Substitutions in a minibinder against PXO1-73

The target was PXO1-73: MLLLQMILNILLGDPHERQFEIRENIQLLSEQRAFNDLIERYGRSFLLNFRIRRFIGKHDARSLIHNPAKLQHFCEELECMIRKRRFFI

The starting minibinder was: SAIRILRRIIEILARNFPERREMILDYGRDAVEILSYIIANPESRRPAEIQAAYDFLDMAEELGRFMPPEARRELERLIREMRRRLERLQ

Predicted starting complex, target first:
Amino acid sequence: MLLLQMILNILLGDPHERQFEIRENIQLLSEQRAFNDLIERYGRSFLLNFRIRRFIGKHDARSLIHNPAKLQHFCEELECMIRKRRFFI
Amino acid sequence: SAIRILRRIIEILARNFPERREMILDYGRDAVEILSYIIANPESRRPAEIQAAYDFLDMAEELGRFMPPEARRELERLIREMRRRLERLQ
Repeated sequence: MLLLQMILNILLGDPHERQFEIRENIQLLSEQRAFNDLIERYGRSFLLNFRIRRFIGKHDARSLIHNPAKLQHFCEELECMIRKRRFFI
Repeated sequence: SAIRILRRIIEILARNFPERREMILDYGRDAVEILSYIIANPESRRPAEIQAAYDFLDMAEELGRFMPPEARRELERLIREMRRRLERLQ
């Protein structure tokens, strides 16, 4: 029981911590050049990484698309996570 | 077809982990879209995309260890079939 819940939280995320709809966030971010550069560089498959999905779901994309500095920081941290994905699940 | 197998894997996981059902189904819609693109566009495939599919199947296999034996056996059969199909995409 406890071990299963820990595994589920690591892989899929804690449902109580998820604040934003991931598919809606991805739609909004897909209109931004910085995010599309990541898609072009790495392909779309990083969007299937559970750690990356949890990270996307913790951010308010509606706020990010109107704040260039926060968007840049978000995309920089996201790129770091994408690169680490290749060595660690 | 690979898409039908993937959808069935997602369905089994969502049924057996109801606390995460919406997350699993949301993931499944993205996974189906991406796999459909990969199949339709062989010249645009990246090794990382194929590896992401294997990583998902590894995770699904691990989650299967917490399922009833009947469901685990069906899940493992589908995972094996999907791995065979992914090998042919490489």

All structures and outcomes were computed rather than measured, with each effect judged by comparing predicted interfaces.

1. R20Y replaced a binder loop arginine that lay against target Leu8, Leu12 and Pro15 and hydrogen-bonded to Asn9 and the Gly13 backbone. Following this substitution, the binder was predicted to bind more strongly. Tyrosine kept all but the Gly13 bond, and its ring may have suited the nonpolar patch. This mutant became the reference, the best design so far and the basis for further substitutions.

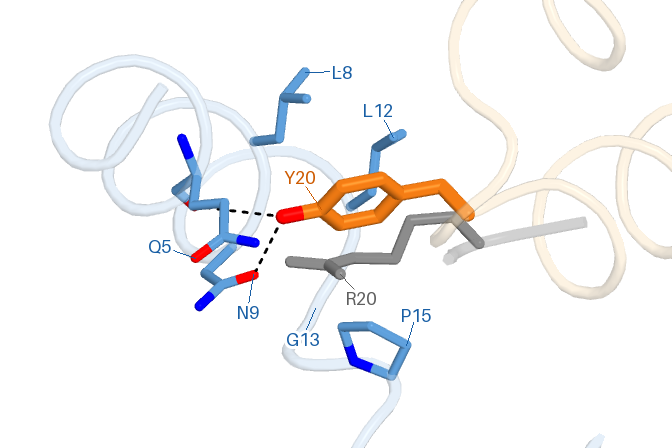
R20Y is shown near target Leu8, Asn9, Leu12 and Pro15, with the old side chain gray, the new one orange and target residues blue. Each close-up shows one of several predicted models, with close polar atoms joined by dashes; a bond that most other predictions lack is treated as absent in the text.

2. E49D shortened a glutamate in binder helix 3 that rested against target Ser45. The outcome for predicted binding was a large improvement. Aspartate kept that contact and added a hydrogen bond to Ser45, probably because the shorter side chain placed its carboxylate better. The substitution was carried forward.

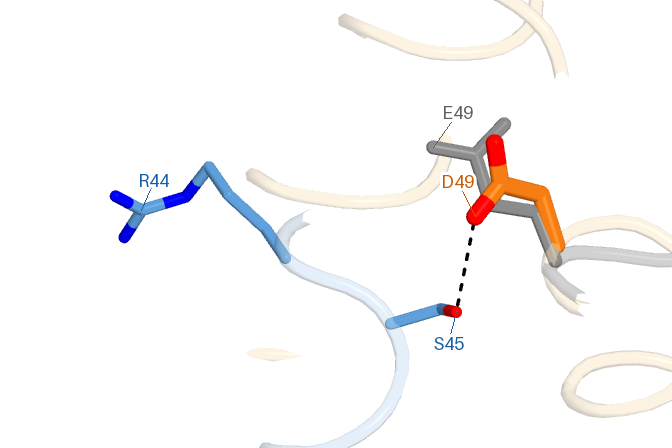
E49D is shown beside target Arg44 and Ser45.

3. M23H changed a methionine in binder helix 2 that touched target Gly13 and Pro15. With it, the binder ranked below the reference in predicted binding. Histidine met target Leu12 and Pro15, while binder Glu19 lost its contacts with target Pro15 and His16. A polar ring may have fitted less well than flexible, nonpolar methionine.

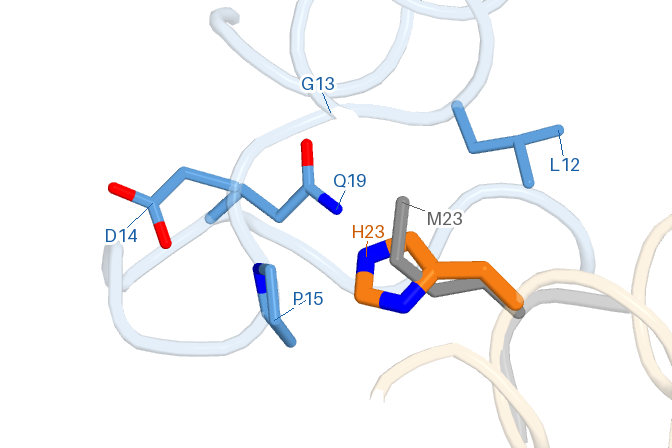
M23H is shown near target Leu12, Gly13 and Pro15.

4. D49Y replaced the binder aspartate that hydrogen-bonded to target Ser45. According to the prediction, it greatly impaired binding. The tyrosine could not be placed reliably, suggesting that a bulky ring was a poor substitute for the small carboxylate.

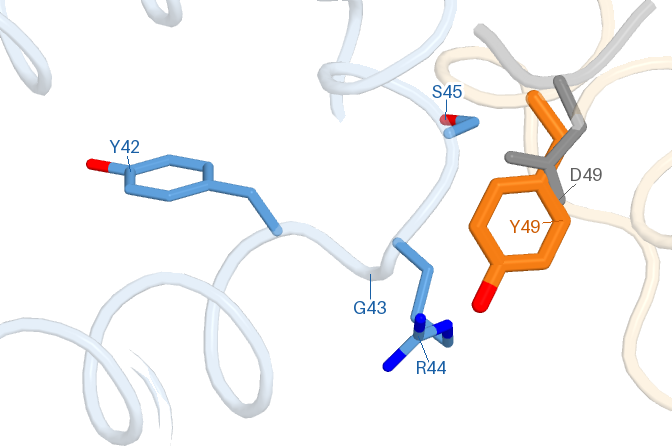
D49Y is shown with target Tyr42, Gly43, Arg44 and Ser45.

5. R29E reversed the charge of an arginine in binder helix 2 that lay against the likewise positive target Arg23. Binding was expected to hold about level. Glutamate still touched Arg23 but formed no salt bridge, and binder Glu19 lost its contacts with target Pro15 and His16, perhaps offsetting any relief from repulsion. The reference retained Arg29.

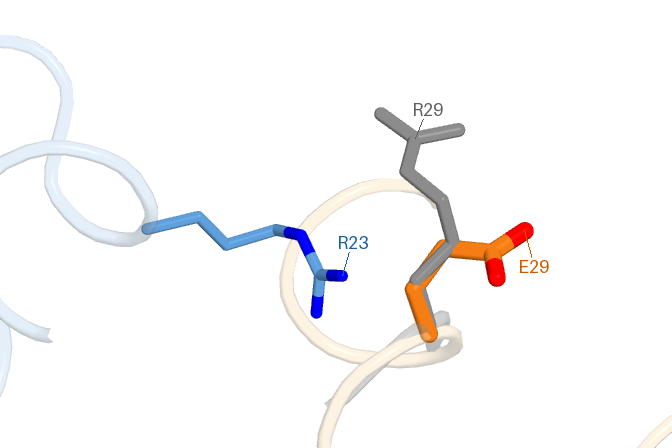
R29E is shown beside target Arg23.

6. D55M replaced an aspartate in binder helix 3 that touched target Phe87. Following this substitution, the modelled binder bound about as strongly as before. Methionine also met Phe87, and packing changed a little elsewhere, suggesting that the charge here mattered little. The substitution was not kept.

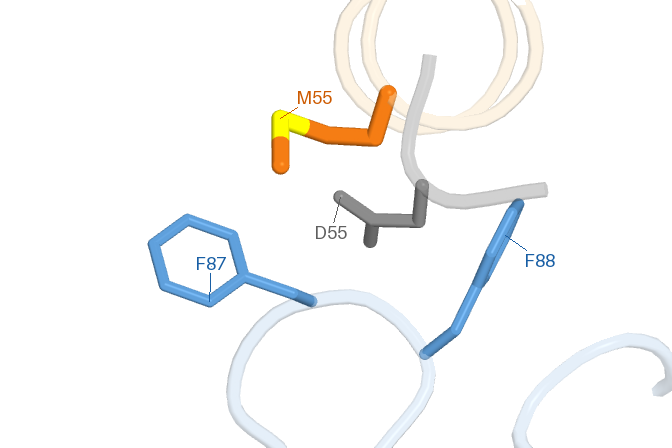
D55M is shown near target Phe87 and Phe88.

7. D26G/D30M removed two acids from binder helix 2. Both had formed salt bridges with target Arg53, and Asp30 another with target Arg23. The predicted outcome was a steep decline in binding. Glycine only grazed target Gln19 and Arg53, while methionine lay against Leu48. Lost charge pairing was a likely cause, although glycine can also destabilize a helix, and neither substitution was tested alone.

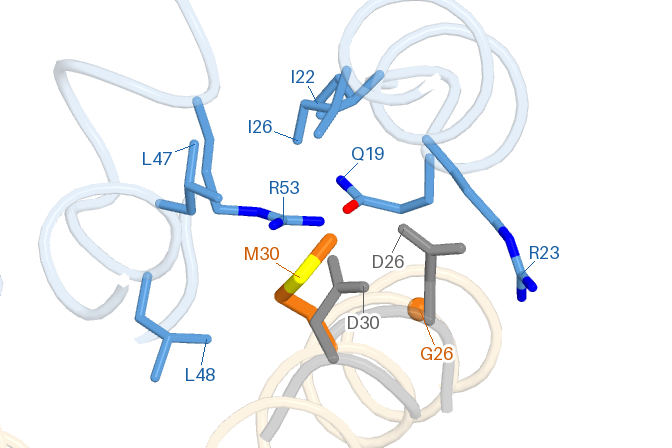
D26G/D30M is shown with target Gln19, Arg23, Leu48 and Arg53.

8. Y27R replaced a tyrosine in binder helix 2 that nestled against target Leu48, Phe50 and Arg53 and hydrogen-bonded to the Leu48 backbone. With it, the binder ranked far below the reference in computed binding. The binder shifted, and arginine made only glancing contact with target Leu11, Leu12, Leu48 and Arg53. Losing the ring's packing and hydrogen bond probably accounted for the fall.

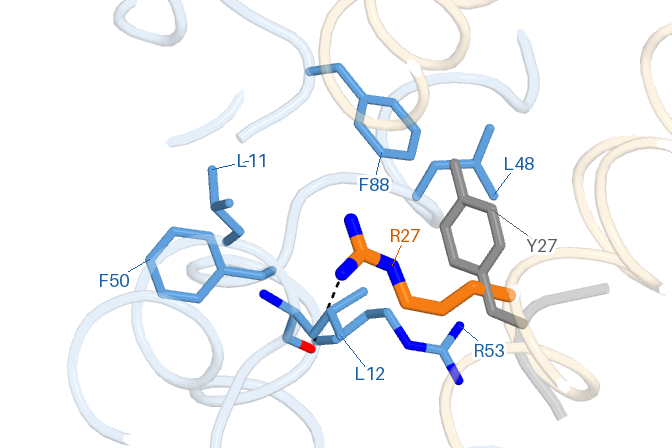
Y27R is shown near target Leu48, Phe50 and Arg53.

9. D49R put a long, positive side chain in place of the binder aspartate bonded to target Ser45. It was predicted to impair binding severely. Arginine scarcely met Ser45, and binder Arg46 lost its hold on target Glu40 and Tyr42, so the disruption appeared to spread to the neighboring binder loop.

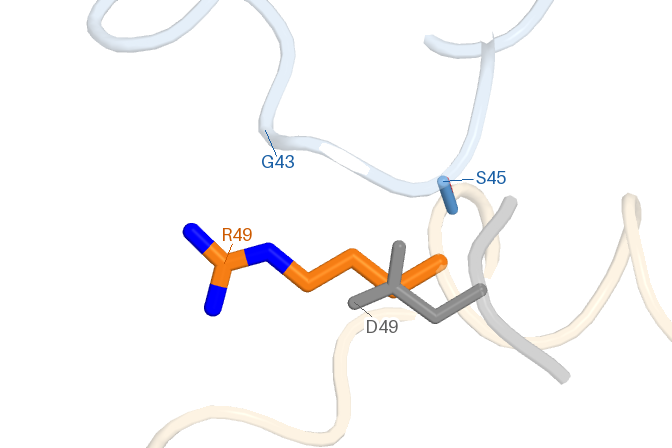
D49R is shown beside target Gly43 and Ser45.

10. D49L exchanged the same binder aspartate, the partner of target Ser45, for a nonpolar residue of similar shape. Binding was expected to fall sharply. No reliable arrangement emerged for leucine, whose side chain cannot hydrogen-bond, suggesting that shape alone was insufficient here.

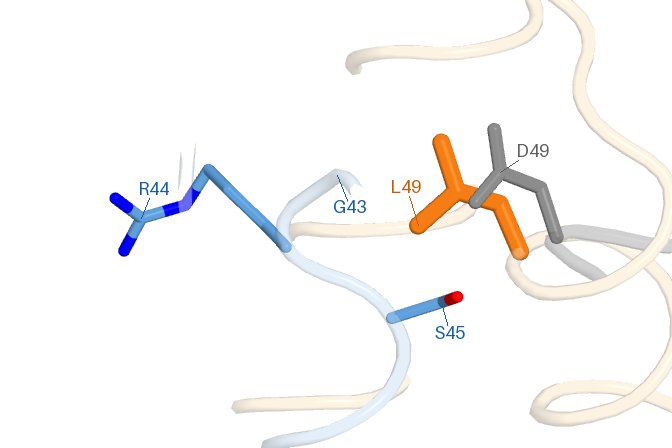
D49L, overlaid on the reference pose, is shown with target Gly43, Arg44 and Ser45.

11. Y20R/M23F restored the binder's loop arginine and placed an aromatic ring in helix 2. Binder Tyr20 had contacted target Leu8, Asn9, Leu12 and Pro15, and binder Met23 had touched target Gly13 and Pro15. Following these substitutions, the binder was predicted to bind more strongly. In a shifted pose, arginine hydrogen-bonded to the target Ile10 backbone and lay against Ile10, Leu11 and Gly13, while phenylalanine met target Ile10, Gln19 and Phe50. Since tyrosine had been preferred alongside methionine, the best choice at position 20 may have depended on position 23. The pair was carried into the new reference.

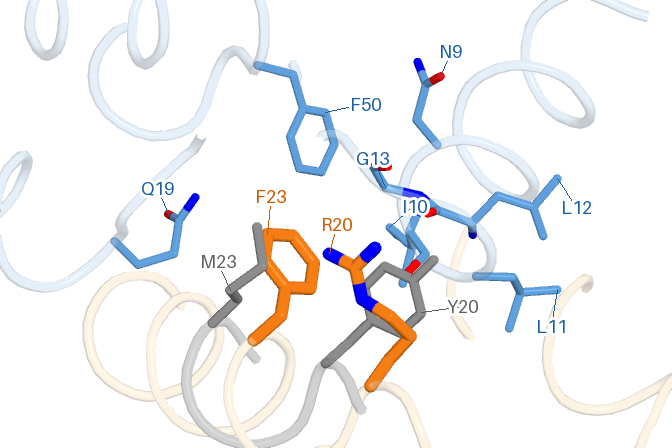
Y20R/M23F is shown with target Ile10, Leu11, Gly13, Gln19 and Phe50.

12. A48Q/Q51W enlarged two residues in binder helix 3 that rested on target Phe88. The computed outcome for binding was a large decline. The pose moved, leaving glutamine brushing target Tyr42, Ser45 and Phe87, and tryptophan against Phe87. Added bulk at either position may have spoiled the fit around target Phe88.

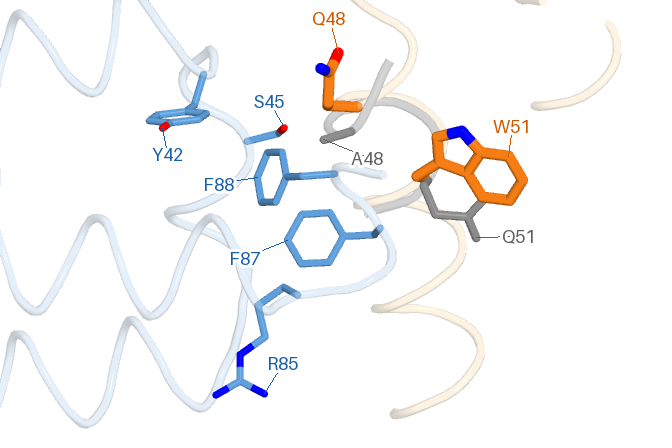
A48Q/Q51W is shown near target Tyr42, Ser45, Phe87 and Phe88.

13. R46N shortened a binder loop arginine that hydrogen-bonded to the target Glu40 backbone and lay along Tyr42 and Gly43. With it, predicted binding ranked far below that of the reference. Asparagine bonded to the target Arg41 backbone instead and kept Gly43 but lost Tyr42. It probably lacked the reach to span the same surface.

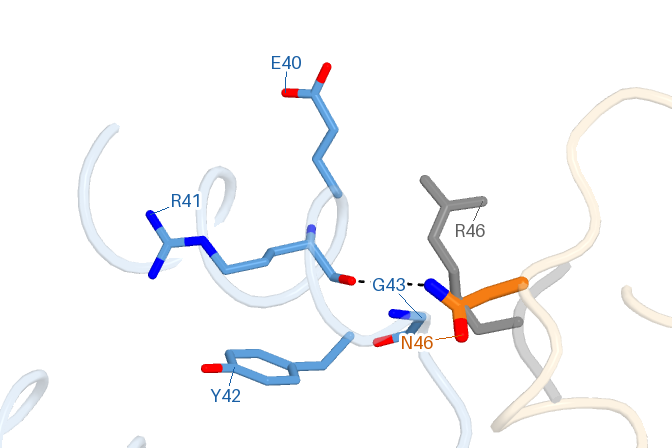
R46N is shown with target Glu40, Arg41, Tyr42 and Gly43.

14. I34W/D55Y replaced binder Ile34, in helix 2 against target Arg44 and Leu48, and binder Asp55, now against target Ile89. The pair greatly impaired modelled binding. Both rings kept those contacts, tryptophan adding target Ser45 and tyrosine Phe87, but binder Ala31, Leu35 and Ile38 lost their packing against target Leu48 or Arg44. Tryptophan may have wedged its helix away, though its effect was not isolated.

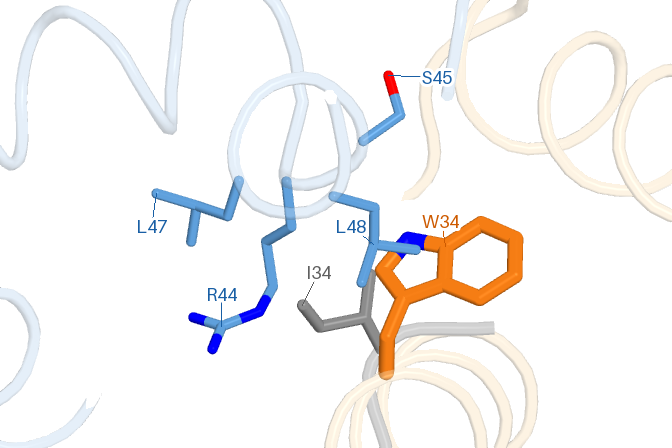
I34W is shown near target Arg44, Ser45 and Leu48.

15. Y27N/D55E changed the binder tyrosine seated against target Leu48, Phe50 and Arg53, and the binder aspartate beside target Ile89. Binding was expected to fall. Asparagine hydrogen-bonded to target Gln19 and the Leu12 backbone, and glutamate to the backbone of target Phe88 and Ile89. These new bonds apparently did not make up for the tyrosine's lost contacts, but the two effects could not be separated.

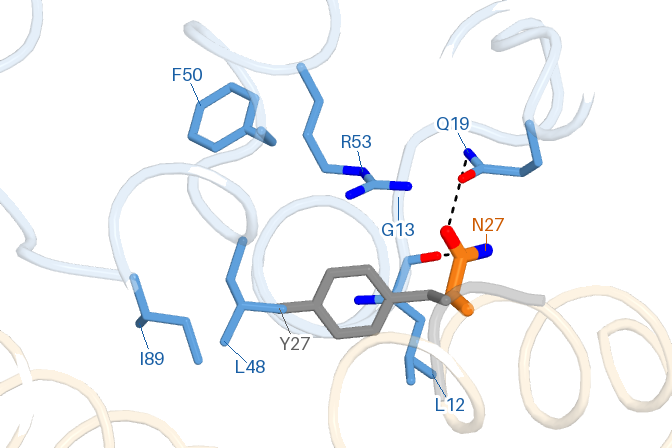
Y27N is shown with target Leu12, Gln19, Leu48 and Phe50.

16. F17Y/D26T altered a binder loop phenylalanine touching target Leu11 and a binder aspartate that touched target Gln19 and bonded through its own backbone to target Arg23. Following these substitutions, predicted binding was about as strong as before. Those contacts survived, and threonine also met target Phe20. Binder Asp26 had no salt bridge in this reference, which may explain the tolerance. Neither substitution was kept.

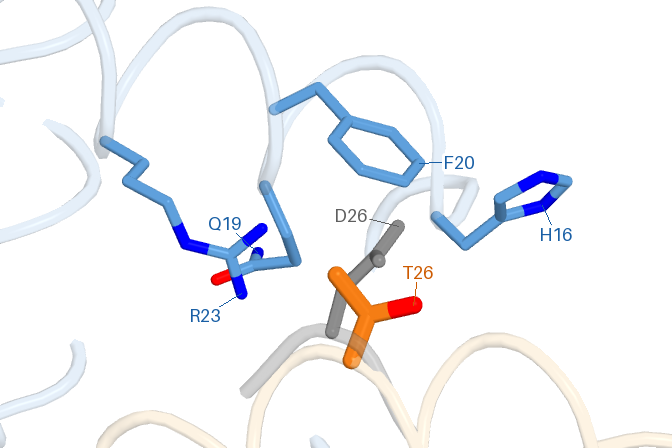
D26T is shown near target Gln19, Phe20 and Arg23.

17. D49G/F66R replaced binder Asp49, which touched target Gly43 and hydrogen-bonded to the side chain and backbone of Ser45, and binder Phe66, which only skimmed target Ile7. The outcome was a large decline in predicted binding. Neither new residue could be positioned with confidence. Losing the aspartate was a plausible cause given the earlier mutants, although F66R may have contributed.

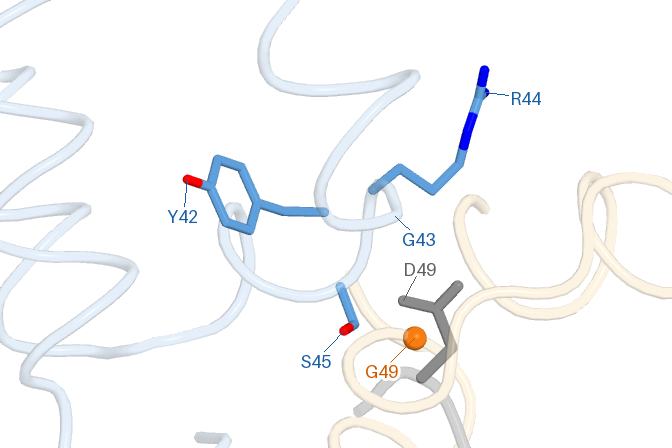
D49G, overlaid on the reference pose, is shown with target Gly43 and Ser45.

18. Y27M/S44Q replaced the binder tyrosine bonded to the target Leu48 backbone and a binder loop serine in faint contact with target Gly43. With both, the binder was predicted to rank far below the reference. Methionine preserved packing against target Leu48, Phe50 and Arg53 but lacked the hydrogen bond, glutamine found no stable partner, and the pose shifted. This hinted that the tyrosine hydroxyl mattered, without excluding an effect of S44Q.

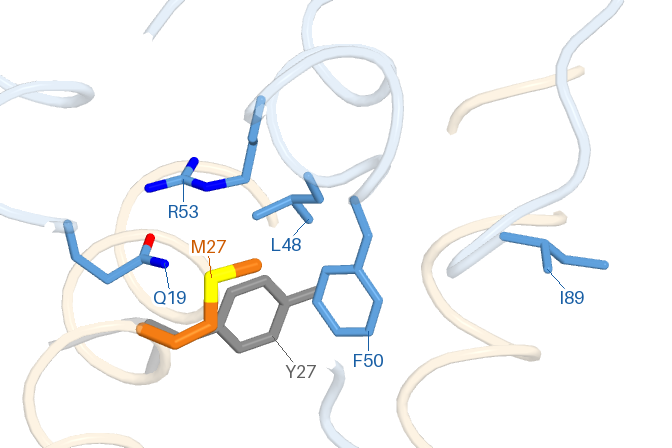
Y27M is shown near target Leu48, Phe50 and Arg53.

19. R46S replaced the binder arginine spanning target Glu40, Tyr42 and Gly43. It was predicted to impair binding greatly. Serine made only a hydrogen bond to the target Tyr42 backbone. As with asparagine, a short, neutral side chain seemed unable to stand in for arginine.

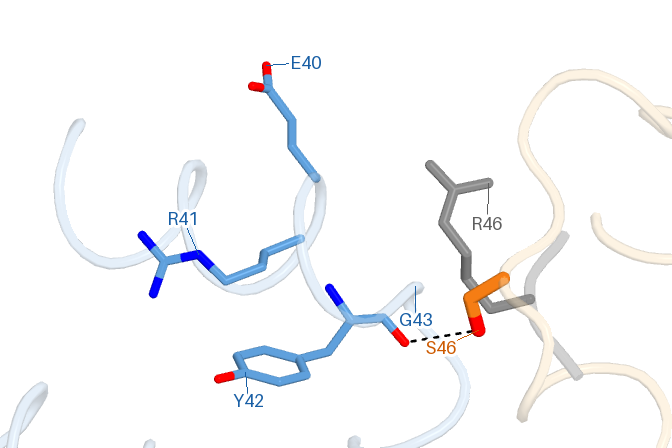
R46S is shown with target Glu40, Tyr42 and Gly43.

The best design overall was mutant 11, which differed from the start by M23F/E49D and ranked far above it, with a confidently predicted interface: SAIRILRRIIEILARNFPERREFILDYGRDAVEILSYIIANPESRRPADIQAAYDFLDMAEELGRFMPPEARRELERLIREMRRRLERLQ

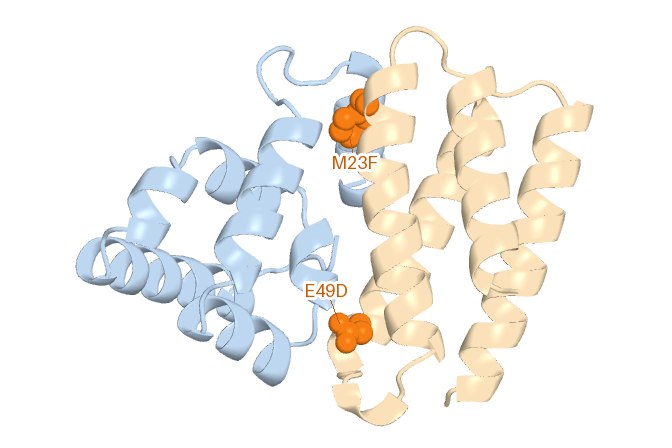
The final complex is shown with the target pale blue, the binder pale orange and the M23F/E49D side chains as orange spheres.

Against this target, the predictions favored a binder with aspartate at position 49 to hydrogen-bond to target Ser45, and a long arginine at 46 to reach the target Glu40 backbone. In helix 2, they favored tyrosine at 27, offering both packing and a hydrogen bond around target Leu48. Evidence from paired substitutions also supported an acid at 30 facing target Arg23 and Arg53, and phenylalanine at 23 with arginine at 20 around target Ile10. Binder positions 17, 26, 29 and 55 each tolerated a substitution without a clear gain. The predictions disfavored longer, bulky, nonpolar or positive residues at 49, short ones at 46, histidine at 23 and the loss of tyrosine at 27. They also disfavored removing the acids at 26 and 30 together, or enlarging positions 48 and 51, or 34 and 55, as pairs.